# Design review of an antibody Fv against a bacterial anti-anti-sigma factor

The target is a bacterial anti-anti-sigma factor: MSEVFKVTSRQAGKFIVIAVEGYINNLAGEKVLDEFNRRTAEGYRHFVLNLEKTQLVNSIGVSILIEMIEKTQEFNGSLAFCSLLPIIAKTFKIMGLTQYARVYETEAEAIAG

The starting Fv, numbered sequentially along each chain: VH: QVQLQESGPGLVKPSETLSLTCTVSGSPVSSYQHHWVRQPPGKGLEGLGVIIGKILKLYNSALMSRVTISKDNSKSQVSLKMSSLTAADTAVYYCARFRGRRYEIVWGQGTTVTVSS VL: DIQMTQSPSSLSASLGDRVTISCSASQGIIDDLNWYQQKPDGTVKLLIYYASNLSSGVPSRFSGSGSGTDYTLTISSLQPEDIATYYCQQDFLVPMTFGGGTKLEIK

Backbone model:
């Protein structure tokens, strides 16, 4: 089977919602970072990563997500996650990521109205 | 060419705190996983912990009360501190860097630390 | 922490032999398994990453296989320069953890 990985983004008010499908590892994580950087260059500072179709993430993928979190802190923006599958939520907790970014049950909650 | 070089004291006394520095040349430290690993004489490799980016630090659960890892990006350095040393902490200590488009993994040459009175 | 169990702990083989080393993880690691060669001088070199991918500059006689919890390093035809200790290592979760090592000697 070919690996299926997809990154898209769209504007929702002040937020950019980045939707990620598949397994966030080294190569896939760099594509997520590229989309984040592209939107940052367009002037956006508030982000939500919708991971409802993200099946897995490894420690290298988490490293890239941490880089994104750190960048948003540097420019006084925000980054949150939503719609985590249970395995992703467990991985984020084990790796300590939830200490640095909010996790919402739904995208609607993450963009707060 | 990325190179990692460990430095620190070769001999330390029990109960004291070990301080090691890993100097990274040829690449900035801010975007990578930087690990510390040790190898006691005649034994295998044991991961001590990692600093990921600037904010995420994770440690070997058996050692987490005694180990601190930190970064200084302006000096391109990653540091290890380990408190309450005993003879069991005698080992070669390595730093290693993970991450890159092709699973770039680079190790330092290691530095020997002896814990003895 | 994910425990890595490696066997055998030591191995003696003749030049030209096919050598296999086994590694098992205490939980599934989704092919996030690396193999390293440590020469007698302490130098550590990556051989295989992501279970089966050959690192740059590593001879094709080295290969990796496996999935889930069980992984294997193979040397298809042992050469004199392959005298070393070999380690498996997972990078699925932190901290990274290693197998106990396999010391390979030539008869």

All structures and binding effects described here are predicted by computation, and none has been measured in the laboratory.

## The CDR-H2 edge and the CDR1 loops

The first mutant changes heavy-chain Leu58 to Tyr in CDR-H2, where the leucine rests against target Met95. This binder is predicted to match the starting design, which remains the incumbent. The tyrosine keeps the packing and adds a hydrogen bond to the Met95 backbone, apparently without net benefit.

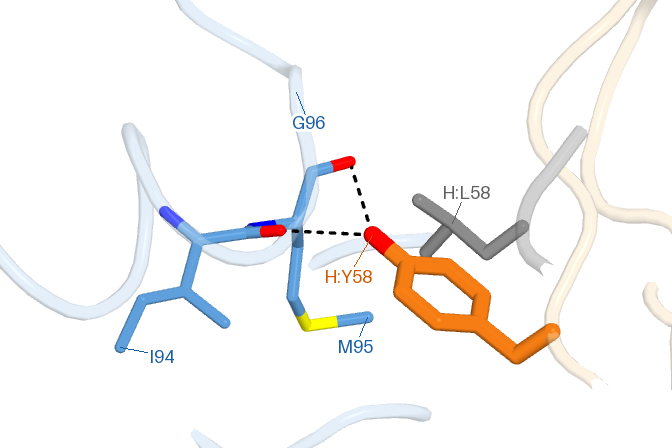
Heavy-chain Leu58 to Tyr, with the old side chain in gray, the new one in orange, and target Ile94, Met95 and Gly96 in blue. Each close-up shows one of several predicted models, with close polar atoms joined by dashes; the text counts only contacts that most of the models share.

Light-chain Asp32 to Ser alters a CDR-L1 residue that hydrogen-bonds to target Tyr23 and Asn58 and packs against the latter. With this mutation, predicted binding improves, and it is carried forward. Serine keeps the hydrogen bonds, while new ones link the backbone of light-chain Ile30 to target Tyr23, and heavy-chain Ser31 to target Glu67. A small hydroxyl probably satisfies these neutral partners without the cost of partly burying a charge.

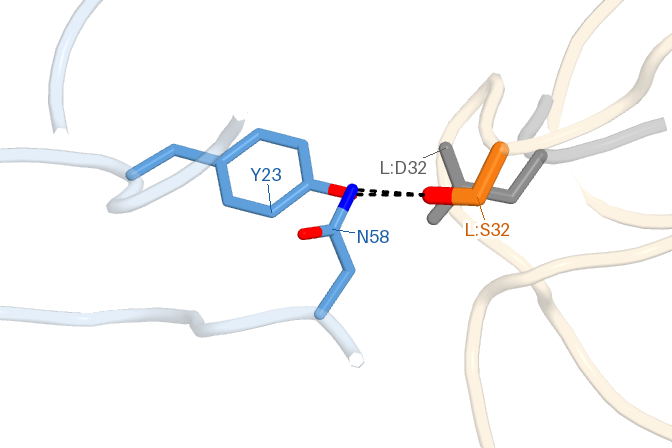
Light-chain Asp32 to Ser, with target Tyr23 and Asn58.

Heavy-chain Ser30 to His changes a CDR-H1 residue that only grazes target Glu67. The mutation is expected to be neutral for binding, and the incumbent stays. Histidine finds no lasting partner, which suggests that this position contributes little.

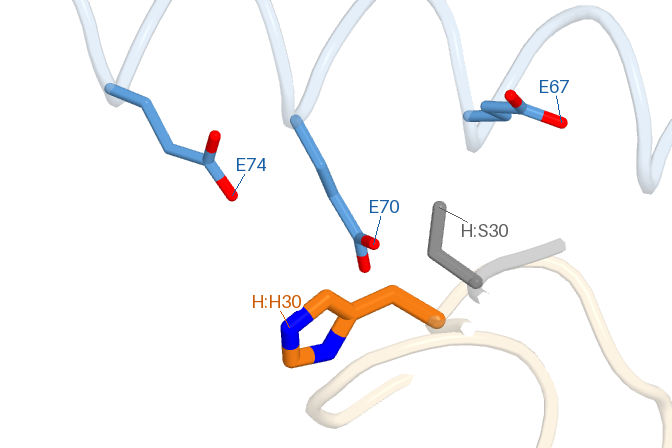
Heavy-chain Ser30 to His, with target Glu67, Glu70 and Glu74.

Light-chain Ile30 to Glu replaces a CDR-L1 residue that lies against target Tyr23 and Leu56 and bonds to Tyr23 through its backbone. Against the target, it makes for a better predicted binder, which becomes the incumbent. Glutamate makes the same contacts, and the bond from heavy-chain Ser31 to target Glu67 disappears, so the contacts do not explain the gain.

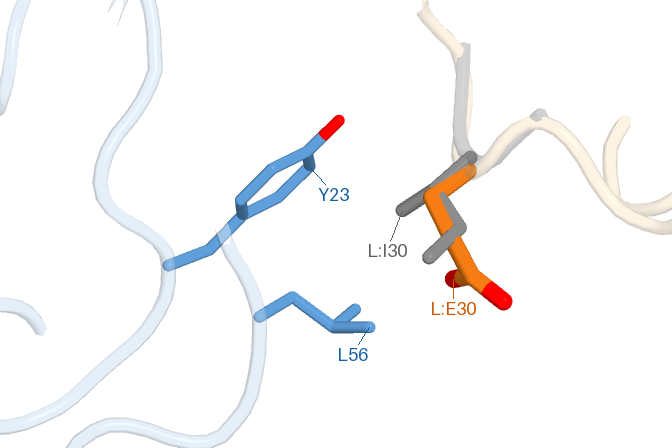
Light-chain Ile30 to Glu, with target Tyr23 and Leu56.

Light-chain Ser32 to Val revisits the residue that hydrogen-bonds to target Tyr23 and Asn58. When introduced, it severely impairs modelled binding, so serine stays. Valine touches Asn58 but cannot form those bonds. Light-chain Glu30 and Tyr50 also lose, respectively, a backbone bond and packing with target Tyr23, and Tyr50 shifts its hydrogen bond from target Asn25 to Asn26. A branched, nonpolar side chain seems to unsettle this whole polar cluster.

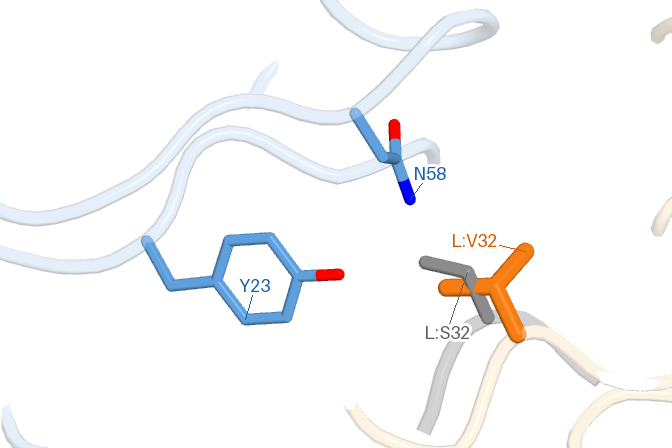
Light-chain Ser32 to Val, with target Tyr23 and Asn58.

## Around the target helix at Ser59

The next mutant pairs heavy-chain Leu58 to Gln with heavy-chain Gly100 to Val. The leucine contacts target Met95, while the glycine, in CDR-H3, only brushes target Asn26, Ile60 and Ile64. Versus the incumbent, computed binding is stronger, and both mutations are kept. Glutamine still meets Met95 and hydrogen-bonds to the backbone of target Ile94 and Met95, valine packs against Ile60 and Ile64, and heavy-chain Gln33 gains a bond to target Ser59. Covering the hydrophobic isoleucines is a plausible benefit, but neither mutation is tested alone.

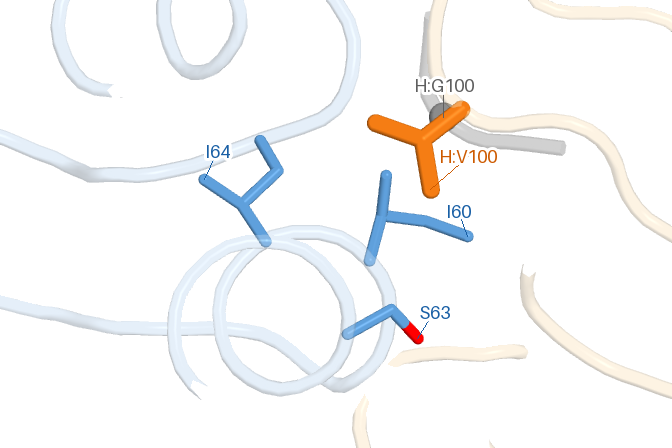
Heavy-chain Gly100 to Val, with target Ile60, Ser63 and Ile64.

Heavy-chain Tyr32 to Phe and Gln33 to Asn, both in CDR-H1, come with light-chain Phe92 to Thr in CDR-L3. The tyrosine has no stable target contact, the glutamine bonds to target Ser59 and Ser63, and the phenylalanine lies on target Asn58 while pairing backbones with Ser59. This binder is predicted to underperform the incumbent by a wide margin and is dropped. The new heavy-chain Phe32 remains unengaged, asparagine reaches only Ser63, and threonine keeps the backbone bond but loses the packing. Shortening either contacting side chain could account for the decline.

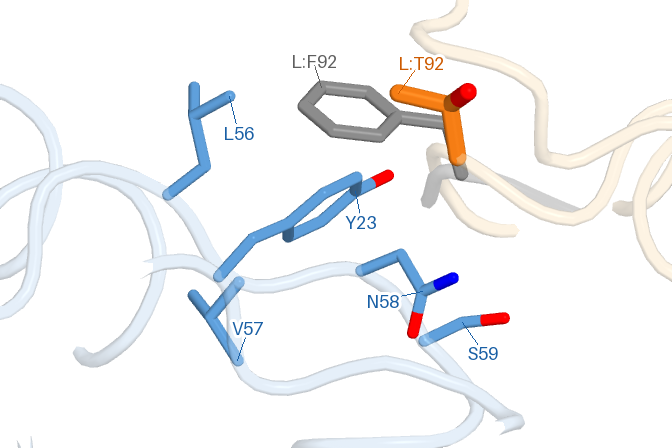
Light-chain Phe92 to Thr, with target Tyr23 and Leu56 through Ser59.

Another mutant combines light-chain Asn53 to Ser in CDR-L2 with Phe92 to Leu and Met96 to Arg in CDR-L3. Of the old residues, only Phe92 steadily engages the target, at Asn58 and Ser59. If these mutations are made, binding is expected to improve, and all three are carried forward. Serine makes no lasting contact, leucine preserves the phenylalanine's contacts, and arginine bonds to the side chain and backbone of target Ser59. Heavy-chain Gln33 switches from target Ser59 to Glu67, while heavy-chain Phe98 and light-chain Asp91 settle against target Ile60. This reorganized network may underlie the gain, though no single mutation can be credited.

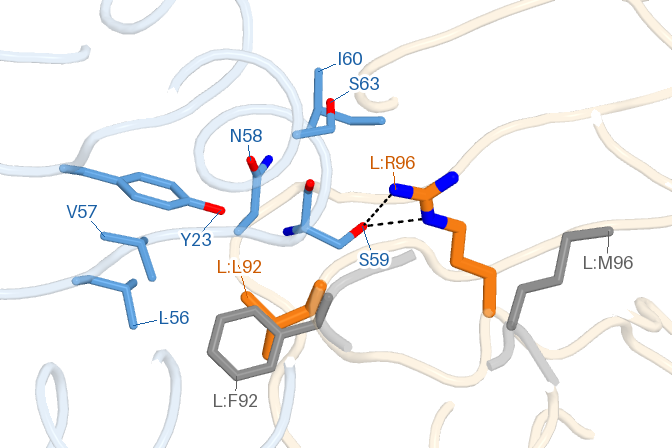
Light-chain Phe92 to Leu and Met96 to Arg, with target residues including Asn58, Ser59, Ile60 and Ser63.

## The target helix at Glu30 and Asp34

Heavy-chain Arg101 to Tyr replaces a CDR-H3 residue that leans on target Glu30 and forms a salt bridge with target Asp34. Relative to the incumbent, it is predicted to be neutral for binding and is not adopted. Tyrosine lies along target Glu30, Leu33 and Asp34 and hydrogen-bonds to Asp34, so broader packing may offset the lost charge pair.

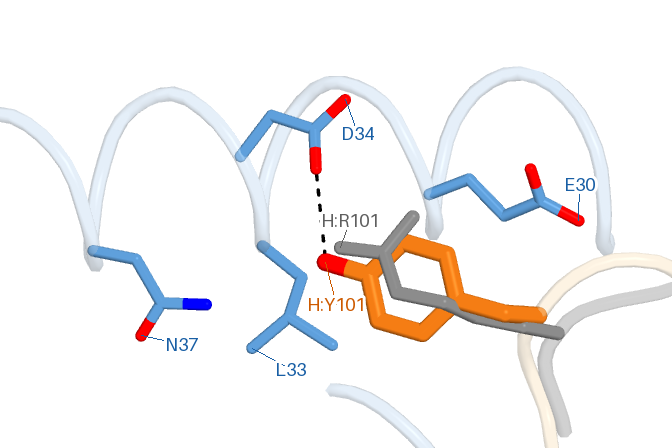
Heavy-chain Arg101 to Tyr, with target Glu30, Leu33, Asp34 and Asn37.

## The light-chain face and the CDR-H2 tip

Light-chain Asp31 to Arg, in CDR-L1, is paired with light-chain Leu92 to Gln. The aspartate sits near the similarly charged target Glu3, and the leucine contacts target Asn58 and Ser59. The pair makes for an essentially unchanged binder in the prediction, and the incumbent stands. Arginine finds no steady partner, while glutamine keeps the leucine's contacts and adds bonds to target Tyr23 and the Val57 backbone. These bonds may merely replace ones to water, or the mutations may offset each other.

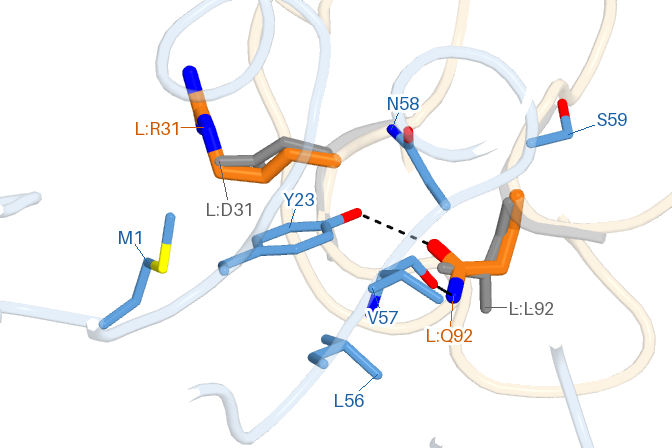
Light-chain Leu92 to Gln and Asp31 to Arg, with target Met1, Tyr23 and Leu56 through Ser59.

Light-chain Tyr50 to Trp enlarges a CDR-L2 residue that nestles among target Glu3, Tyr23, Asn25 and Asn26, hydrogen-bonding to Glu3 and Asn25. When introduced, it impairs predicted binding and is set aside. Tryptophan retains only the packing against Tyr23 and Asn25, suggesting that this polar site uses the tyrosine's hydroxyl as well as its ring.

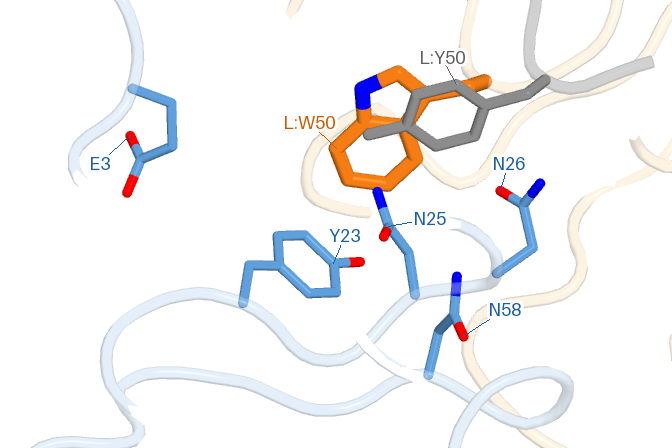
Light-chain Tyr50 to Trp, with target Glu3, Tyr23, Asn25, Asn26 and Asn58.

Heavy-chain Ile55 to Ser changes a CDR-H2 residue in marginal contact with target Glu70 and Tyr100. Versus the incumbent, modelled binding is about equivalent, and isoleucine stays. Serine bonds to Glu70 through its own backbone, so the side chain here probably matters little.

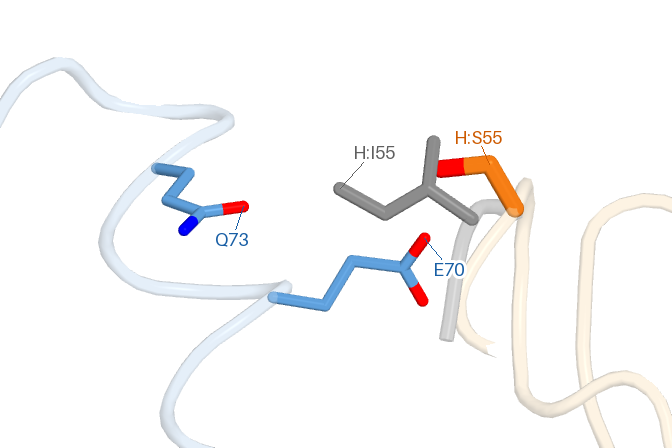
Heavy-chain Ile55 to Ser, with target Glu70 and Gln73.

Light-chain Tyr49 to Met alters a framework residue that just reaches target Asn26. This binder is predicted to fall far short of the incumbent and is discarded. Methionine has no stable target contact, and light-chain Arg96 gains a bond to target Ser63. These small changes do not explain so large a loss, although the tyrosine may brace neighboring binding loops.

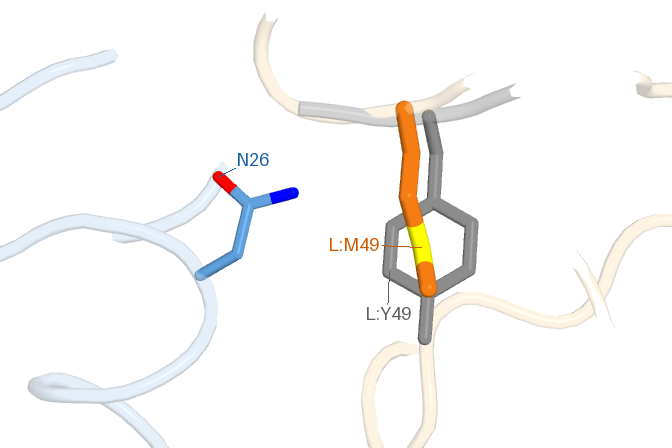
Light-chain Tyr49 to Met, with target Asn26.

Light-chain Ser32 to Glu comes together with light-chain Tyr50 to Ile. The serine bonds to target Tyr23 and Asn58, and the tyrosine engages target Glu3, Tyr23, Asn25 and Asn26. If both are changed, binding is expected to be badly compromised, so neither mutation is kept. Glutamate preserves the serine's bonds, but isoleucine holds none of the tyrosine's contacts. Heavy-chain Gln33, Arg101 and Arg102 also lose their links to target Glu67, Asp34 and Glu30, respectively. Both the missing ring and the return of an acid to light-chain position 32 may contribute.

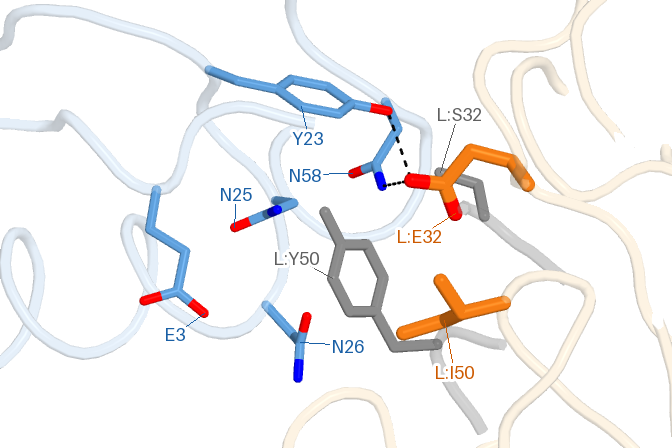
Light-chain Ser32 to Glu and Tyr50 to Ile, with target Glu3, Tyr23, Asn25, Asn26 and Asn58.

## Along the target helix from Ser59 to Glu74

Heavy-chain Ile52 to Val (CDR-H2) and Arg99 to Glu (CDR-H3) are combined with light-chain Asp91 to Gly (CDR-L3). The isoleucine touches target Ser63 and Ile66, and the arginine has no steady partner in the incumbent. The aspartate rests on target Ile60 and bonds through its backbone to target Ser59. The set is predicted to be strongly detrimental to binding and is rejected. Valine keeps the packing, glutamate is unengaged, and glycine holds Ser59 but loses Ile60. Heavy-chain bonds to target Glu67 and Glu30 also vanish. A looser CDR-L3, or added negative charge near an acidic surface, could be responsible.

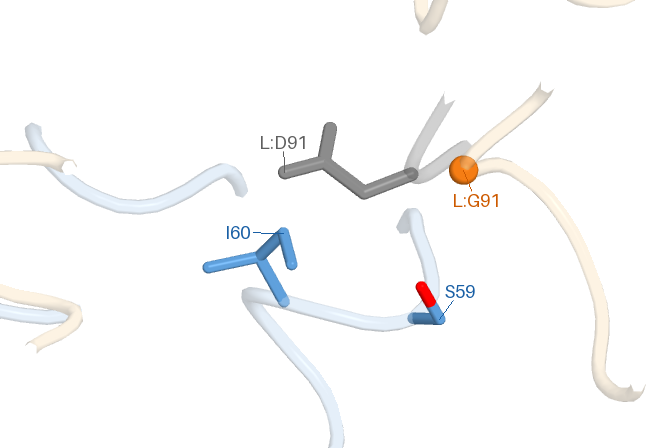
Light-chain Asp91 to Gly, with target Ser59 and Ile60.

Light-chain Asp91 to Gly next accompanies heavy-chain Lys54 to Asn and light-chain Glu30 to Ser. The aspartate contacts target Ser59 and Ile60, and the glutamate contacts target Tyr23 and Leu56. The lysine, in CDR-H2, makes a backbone bond to target Glu70 and a salt bridge with target Glu74. Together the mutations make for a worse predicted binder, and the incumbent holds. Asparagine engages Glu70 more closely but gives up the salt bridge, serine loses Leu56, and glycine again loses Ile60. Any of these losses could matter, and the glycine's own effect remains unresolved.

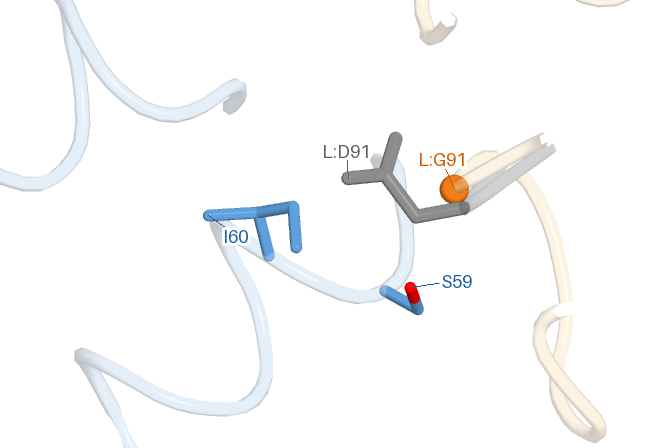
Light-chain Asp91 to Gly in this combination, with target Ser59 and Ile60.

Heavy-chain Ile52 to Tyr puts a ring where isoleucine meets target Ser63 and Ile66. When introduced, it has no clear effect on computed binding and is not retained. Tyrosine keeps Ile66 and trades Ser63 for target Glu67, while heavy-chain Gly53 and Lys54 add contacts with target Glu70. The exchange appears roughly even.

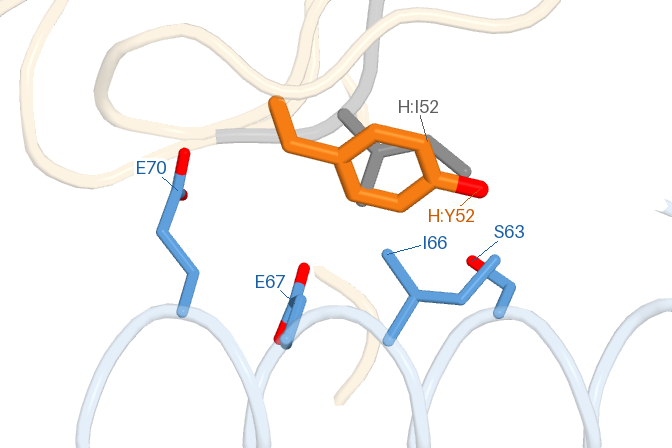
Heavy-chain Ile52 to Tyr, with target Ser63, Ile66, Glu67 and Glu70.

## The whole interface

The best design carries heavy-chain Leu58 to Gln and Gly100 to Val, with light-chain Ile30 to Glu, Asp32 to Ser, Asn53 to Ser, Phe92 to Leu and Met96 to Arg. It is predicted to bind far better than the starting Fv, and its interface is modelled with confidence.

Its sequence: VH: QVQLQESGPGLVKPSETLSLTCTVSGSPVSSYQHHWVRQPPGKGLEGLGVIIGKILKQYNSALMSRVTISKDNSKSQVSLKMSSLTAADTAVYYCARFRVRRYEIVWGQGTTVTVSS VL: DIQMTQSPSSLSASLGDRVTISCSASQGIEDSLNWYQQKPDGTVKLLIYYASSLSSGVPSRFSGSGSGTDYTLTISSLQPEDIATYYCQQDLLVPRTFGGGTKLEIK

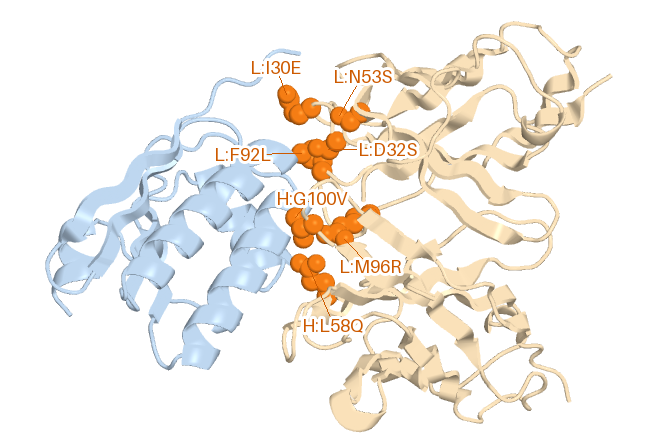
The final complex, with the target in pale blue, the binder in pale orange and the mutated side chains as orange spheres.

At the target loops bearing Tyr23, Asn25 and Asn58, the predictions favor a small, neutral hydrogen-bonding residue at light-chain position 32 and tyrosines at light-chain positions 49 and 50. They also prefer glutamate to isoleucine at light-chain position 30. These preferences rest on single mutations and are the best supported.

Along the central helix, the evidence comes mainly from combined mutations. Favored designs cover target Ile60 and Ile64 with heavy-chain Phe98, Val100 and Tyr103, and target Asn58 with light-chain Leu92. Long polar side chains supply the hydrogen bonds: light-chain Arg96 to target Ser59, heavy-chain Gln33 to target Ser63 and Glu67, and heavy-chain Gln58 to the nearby target Met95 backbone. Heavy-chain Lys54 and Arg101 meet the acidic target Glu74 and Asp34, though tyrosine serves about as well as that arginine.

The predictions argue against valine at light-chain position 32 and against replacing either light-chain tyrosine. Less certainly, they disfavor combinations that shorten heavy-chain Gln33, strip the side chain from light-chain Asp91 or remove positive charge from the heavy-chain loops. Heavy-chain positions 30, 52 and 55 tolerate the single mutations tried, and extra contacts alone are no guarantee of better predicted binding.